Side-chain variants of a minibinder against a class II aldolase/adducin domain protein

The starting design was a helical minibinder of 94 residues, modelled against a class II aldolase/adducin N-terminal domain-containing protein from Gammaproteobacteria. All structures and binding outcomes were predicted by computation, and none was measured.

Target sequence: MNAKEQLVLYYRLLCQHSLNDSHSGNGSMRLDDTFIITKTGACADTIQPDELITCQFEQTLPAKASLDAGIHRTIYQAQNTCQAVLHAHNPYTIALTLNSNQFCPVDFEGRLYFGDLEVITCEEDNYLDVMPNRIAESLKKQPIAIVQSHGVYAAADNIELAYKWLRSIEQSAKIKWLAQQV

Starting design: MSPEEREEFAIEQARIRFRDKLMELIFDLMDEGVTDEEYIKREFERVKERALREYKRENGEDSEELRAMLQDYVDEFLRFFLALVRLEKAARGE

Predicted starting complex, target first:
Amino acid sequence: MNAKEQLVLYYRLLCQHSLNDSHSGNGSMRLDDTFIITKTGACADTIQPDELITCQFEQTLPAKASLDAGIHRTIYQAQNTCQAVLHAHNPYTIALTLNSNQFCPVDFEGRLYFGDLEVITCEEDNYLDVMPNRIAESLKKQPIAIVQSHGVYAAADNIELAYKWLRSIEQSAKIKWLAQQV
Amino acid sequence: MSPEEREEFAIEQARIRFRDKLMELIFDLMDEGVTDEEYIKREFERVKERALREYKRENGEDSEELRAMLQDYVDEFLRFFLALVRLEKAARGE
Repeated sequence: MNAKEQLVLYYRLLCQHSLNDSHSGNGSMRLDDTFIITKTGACADTIQPDELITCQFEQTLPAKASLDAGIHRTIYQAQNTCQAVLHAHNPYTIALTLNSNQFCPVDFEGRLYFGDLEVITCEEDNYLDVMPNRIAESLKKQPIAIVQSHGVYAAADNIELAYKWLRSIEQSAKIKWLAQQV
Repeated sequence: MSPEEREEFAIEQARIRFRDKLMELIFDLMDEGVTDEEYIKREFERVKERALREYKRENGEDSEELRAMLQDYVDEFLRFFLALVRLEKAARGE
């Protein structure tokens, strides 16, 4: 399976497992000195490999690339071993971090994988100017970056691992929510 | 970038790469159902030593700072993972 087919597969899986609706989130993969990314307005249910946008690190980002393309580029520039970035609107993760700058899983595997996670808060009108660096710095310290009210970014040296991070944190958040109902 | 800043960046990149490799190992051990604690310890050490060899190959020198950081990661993650394994053994009557 080539890189474009892999990206489509994992971007679709985010929707299939309810981490995104059909049109939210985005994903990218590094290809040497470029990266491929989902287009603006992508539909996870129907996206095809030929709809992916190639971005050059040292060039102006294409207008058709995801609005998050600058965030993805900044992550890749901060981690030279990073091969994949996935972004999803994890419902339980978002809900449990709306009023906190920290997320602490209560399940054993969540404690093993994540420990205590920081949550990035942004109360500024300049979100796109500030958040790429904040997200990239967070991803140096922990395998996922949680952006309050927005969602989660995962970065890894392969797309399957990035995907596992997004699924695992949502499972931990779901367990925490259920534990709070008891 | 100063030599000190270049070294700090290289150490940081090696640490992040190691985190990813260690987590892949943990996922693989869980998927395979491995419960042999000495085998698990050896695999954690192997991933750490590989990361240190890669750092030396790329940068020409060992780093005591990186070794200490990676050892802290191994110690912490090994403690948690072995606790999980012991719980699973107990649940199976082993």

Binder helix 1 supplied most of the interface. Its early turns lay against target Ala78 to Thr81 and Lys140 to Pro143, its middle passed target Asp157, and its Phe27 sat among target Tyr113, Leu161, Lys164 and Trp165. Binder helix 3 rested on target Phe108 and Leu112.

1. F9L replaced a helix 1 phenylalanine that grazed target Gln77, Ala78 and Asn80. The variant came out far behind the starting baseline in the prediction and was dropped. It could not be placed reliably on the target, a result that the ring's light contacts did not explain.

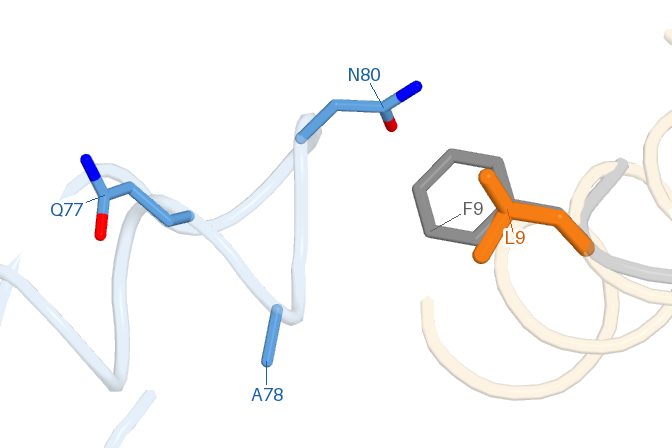
F9L laid onto the baseline pose near target Gln77, Ala78 and Asn80, with the old side chain gray, the new one orange and target residues blue. Here and below, any dashes link polar atoms that lie close in one sampled model; the description keeps to bonds found in a majority of the models.

2. E24H changed a helix 1 glutamate that hydrogen-bonded to target Asn158, leaned on Leu161 and lay near Asp157. The edit was computed to be favorable and entered the baseline. His24 kept the Leu161 contact and both touched and hydrogen-bonded to Asp157. Exchanging repulsion between two acids for a hydrogen bond probably accounted for the gain.

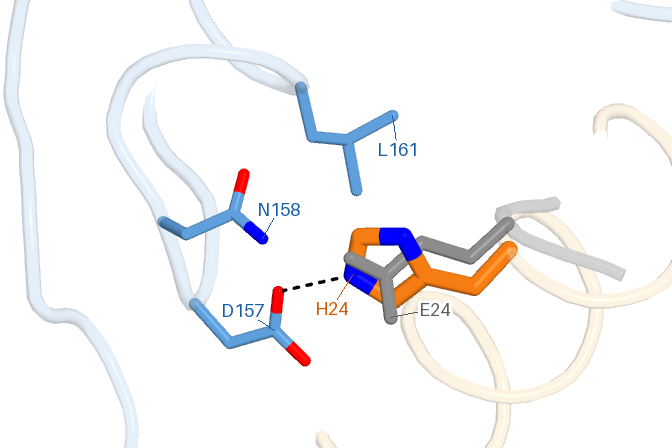
E24H with target Asp157, Asn158 and Leu161.

3. Q13S shortened a helix 1 glutamine that hydrogen-bonded to the backbone of target Ala78 and Asn80 and lay against Gln79 and Asn80. It came out behind in the prediction and was not kept. Ser13 bonded only to Asn80. Binder Phe9 settled against that residue too, while binder Arg19 lost its backbone bonds to target Leu139 and Gln142. Serine was probably too short to bridge both of glutamine's partners.

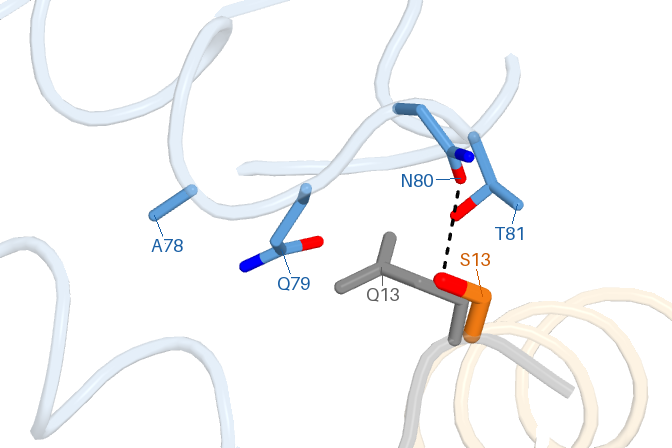
Q13S with target Ala78, Gln79, Asn80 and Thr81.

4. F9Q, R19D and I26L were made together in helix 1. Arg19 had hydrogen-bonded to the backbone of target Leu139 and Gln142, whereas Phe9 only brushed target Ala78 and Asn80, and Ile26 target Leu112. The combination was computed to be strongly unfavorable and was discarded. No dependable pose emerged. Aspartate lacks arginine's reach and hydrogen-bond donors, a plausible cause, although the edits were not separated.

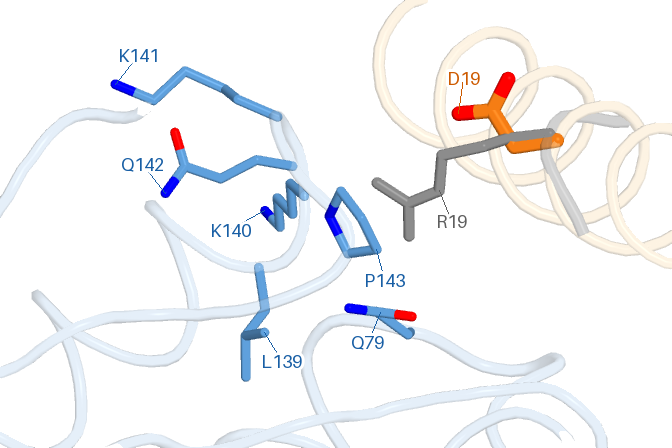
R19D laid onto the baseline pose, with target Gln79 and Leu139 to Pro143.

5. E38D shortened a helix 2 glutamate that had no consistent contact with the target. The prediction was essentially unchanged, and the baseline stood. Asp38 also stayed clear of the target, which presumably made the exchange immaterial.

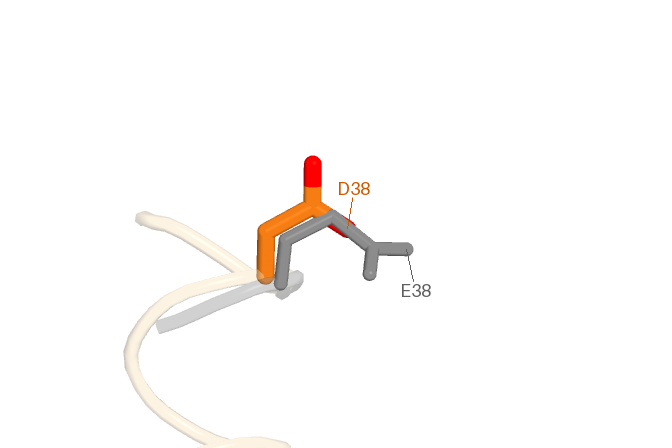
E38D, with no target residue near enough to be drawn.

6. This step combined F9Y, D20P and F81H. Asp20 in helix 1 had bonded to the backbone of target Asp157, despite their like charges, and rested against it and Leu161. Phe9 had skimmed target Ala78 and Asn80, and Phe81 in helix 3 target Leu112. The variant fell far behind in the prediction and was set aside. Its placement was uncertain. Proline may have distorted helix 1 and removed the backbone bond, but the other edits could also have contributed.

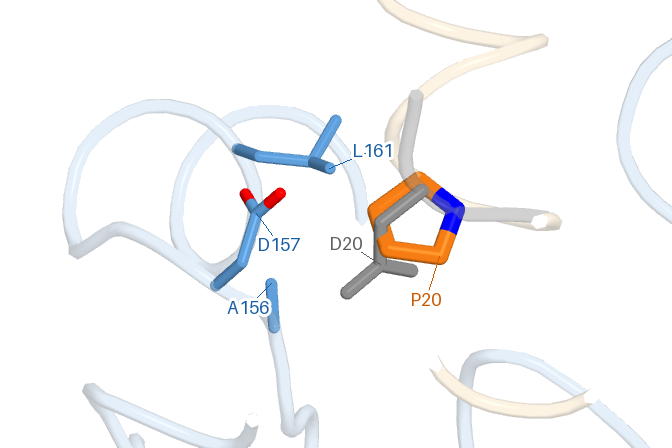
D20P laid onto the baseline pose, with target Ala156, Asp157 and Leu161.

7. K21H replaced the helix 1 lysine that formed a salt bridge with target Asp157. Computed to be strongly unfavorable, the edit was rejected. No reliable complex was obtained, but histidine, being shorter and mostly uncharged, probably could not sustain the ion pair.

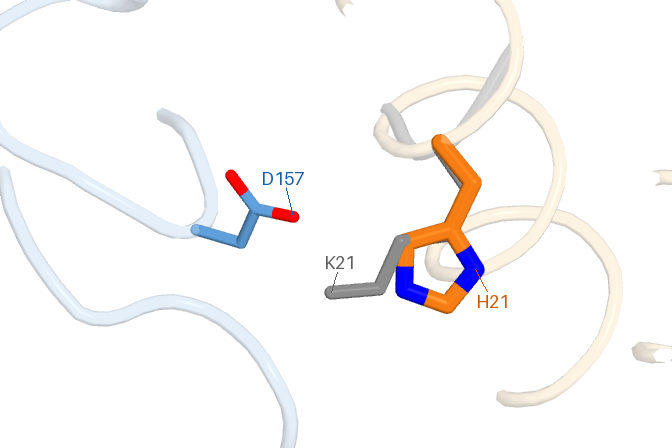
K21H laid onto the baseline pose beside target Asp157.

8. F80K exchanged a helix 3 phenylalanine that lay against target Arg111 and Leu112. The variant came out ahead in the prediction and became the baseline. Lys80 still touched Leu112 and added a hydrogen bond to the Arg111 backbone. Its aliphatic stem apparently preserved enough packing, while its amine made a bond unavailable to a phenyl ring.

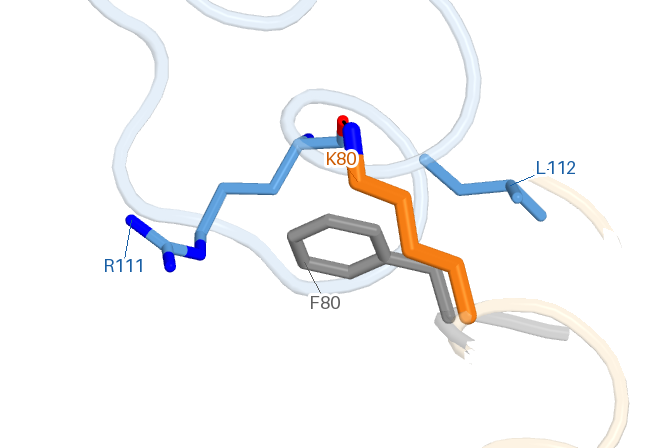
F80K with target Arg111 and Leu112.

9. R15F and M23W in helix 1 were combined with F77T in helix 3. Arg15 had bonded to the backbone of target Lys140, Met23 had touched target Trp165, and Phe77 had rested on target Leu112. The set was computed to be favorable, and all three edits were carried forward. Trp23 spanned target Leu112, Tyr113 and Trp165, while Phe15 and Thr77 made only glancing contacts. Binder Arg19 traded its backbone bond with target Gln142 for one with Lys141, and binder Lys80 gained packing against target Arg111. The indole's wider nonpolar coverage was a likely contributor, though no variant isolated it.

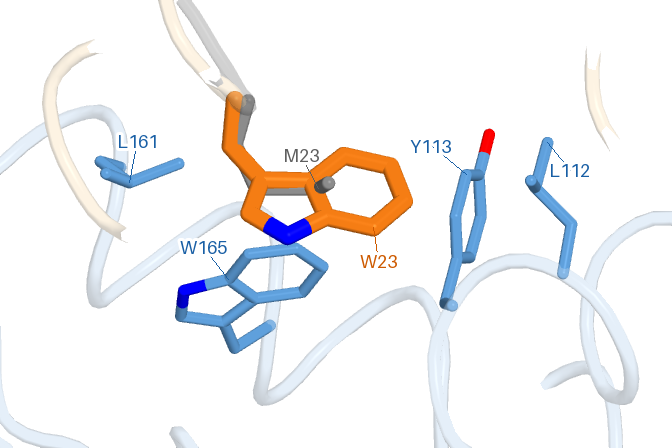
M23W with target Leu112, Tyr113, Leu161 and Trp165.

10. L84M altered a helix 3 leucine in marginal contact with target Glu109 and Leu112. It came out about level with the baseline in the prediction and was not retained. Met84 packed against target Phe108 and Leu112, but the cost of ordering a more flexible side chain may have offset this.

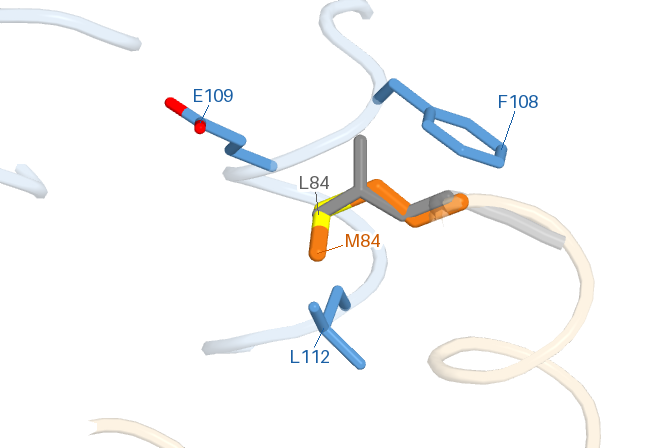
L84M with target Phe108, Glu109 and Leu112.

11. Q13Y put an aromatic ring in place of the glutamine bonded to the backbone of target Ala78 and Asn80. The prediction put it far behind, so Gln13 stayed. Tyr13 lay against target Asn80 and Thr81 but made neither bond. Together with step 3, this suggested that the position depended on well-placed hydrogen bonds more than on bulk.

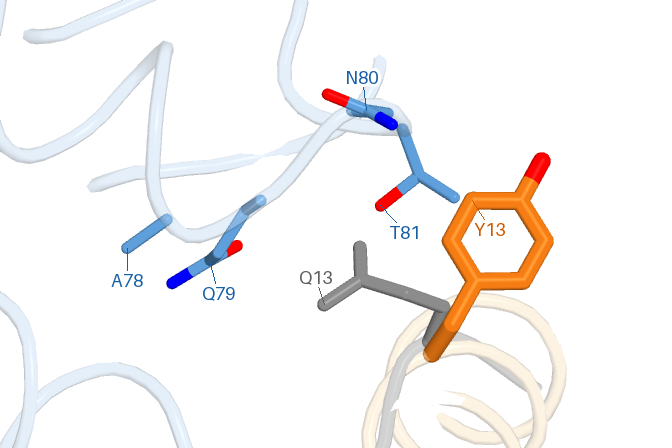
Q13Y with target Ala78, Gln79, Asn80 and Thr81.

12. R19Y replaced the arginine that now bonded to the backbone of target Leu139, Lys140 and Lys141 and touched Gln142. The edit was computed to be strongly unfavorable and was dropped. The variant had no well-defined pose. A target helix ends here, and its exposed carbonyls probably suited arginine's several donors and positive charge far better than a single hydroxyl.

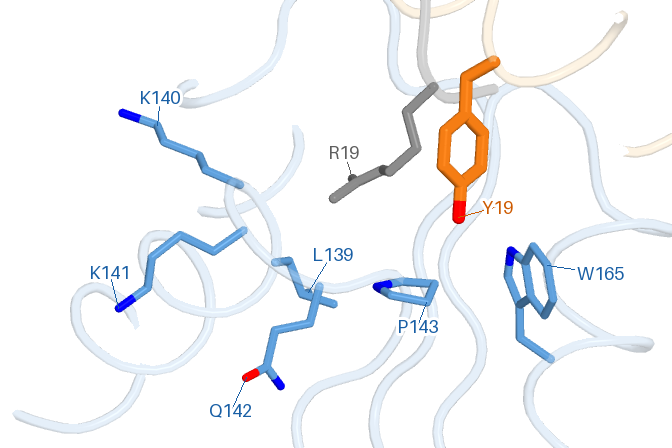
R19Y with target Leu139 to Pro143 and Trp165.

13. F9A removed the ring that lightly touched target Gln77, Ala78 and Lys140. The computed effect was neutral, and Phe9 was kept. Ala9 made no lasting contact, and binder Glu12 lost its packing against target Lys140. The ring thus seemed dispensable in this baseline, leaving the large penalty for leucine in the starting design unexplained.

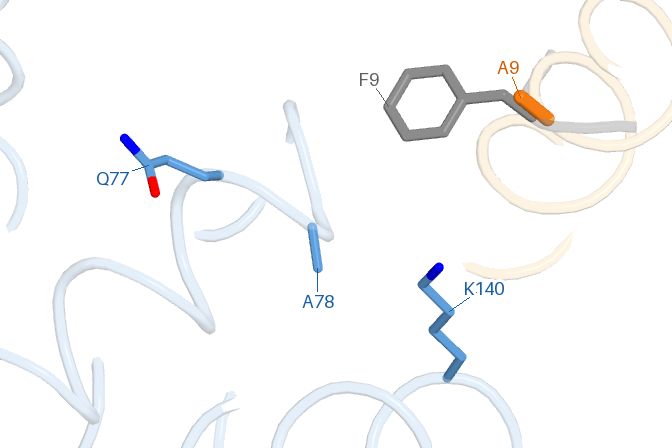
F9A with target Gln77, Ala78 and Lys140.

14. R19S, K21V and F27S changed three helix 1 residues. Arg19 had bonded to the target backbone from Leu139 to Lys141, Lys21 had paired with target Asp157, and Phe27 had nestled among target Tyr113, Leu161, Lys164 and Trp165. The variant came out far behind in the prediction, and the baseline held. No trustworthy pose was found. Steps 7 and 12 suggested that losing either basic residue could suffice, so the cost of F27S remained unknown.

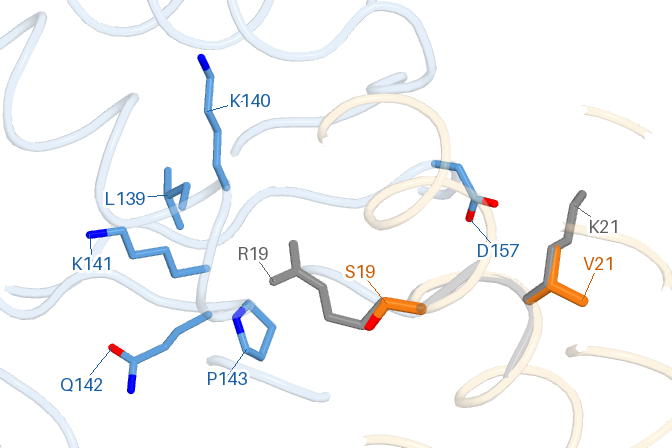
R19S and K21V laid onto the baseline pose, with target Leu139 to Pro143 and Asp157.

15. I16V trimmed a helix 1 isoleucine lying against target Gln79 and Lys140. The variant roughly tied with the baseline in the prediction and was not adopted. Val16 reached both residues, so the missing methyl group probably contributed little.

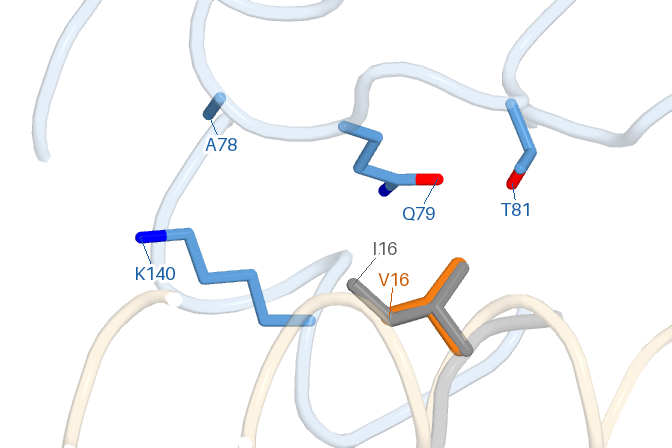
I16V with target Ala78, Gln79, Thr81 and Lys140.

16. I16L moved the branch point of the same side chain beside target Gln79 and Lys140. It was computed to make little difference, and Ile16 remained. Leu16 kept both contacts, although binder Arg19 lost its bond to the target Lys141 backbone. The site appeared tolerant of different aliphatic shapes.

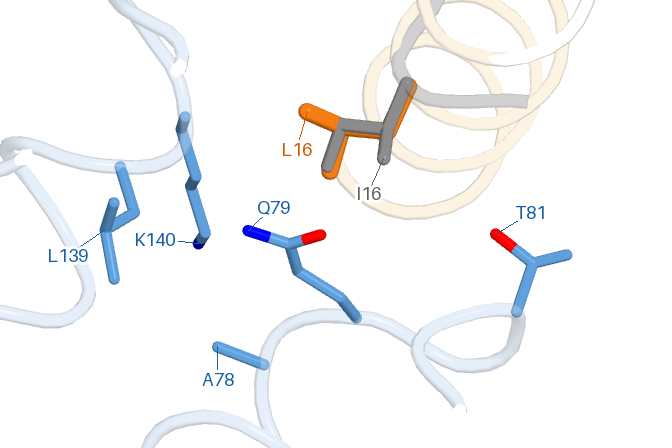
I16L with target Ala78, Gln79, Thr81, Leu139 and Lys140.

The best design overall was the baseline from step 9, carrying R15F, M23W, E24H, F77T and F80K. It came out far ahead of the starting design in the prediction, with a confidently modelled interface.

Final design: MSPEEREEFAIEQAFIRFRDKLWHLIFDLMDEGVTDEEYIKREFERVKERALREYKRENGEDSEELRAMLQDYVDETLRKFLALVRLEKAARGE

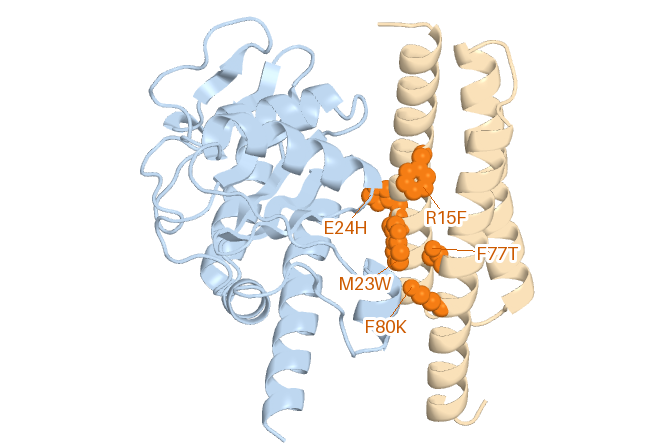
The final complex, with the target pale blue, the binder pale orange and side chains that differ from the start as orange spheres.

The predictions favored an interface carried by binder helix 1, with long polar side chains reaching the target backbone: Gln13 to target Ala78 and Asn80, and Arg19 to target Leu139 through Lys141. Beside target Asp157, they favored a positive charge at binder position 21 and histidine over glutamate at 24. Binder Trp23 and Phe27 covered the nonpolar patch around target Tyr113 and Trp165, and binder Asp20 bonded to the target backbone, although none of these positions was varied alone. Binder position 16 accepted any of the three branched aliphatic residues, and position 80 favored lysine, which could both pack and donate a hydrogen bond. The predictions argued against replacing Gln13, Arg19 or Lys21, against leucine at position 9 and, less certainly, against proline within helix 1.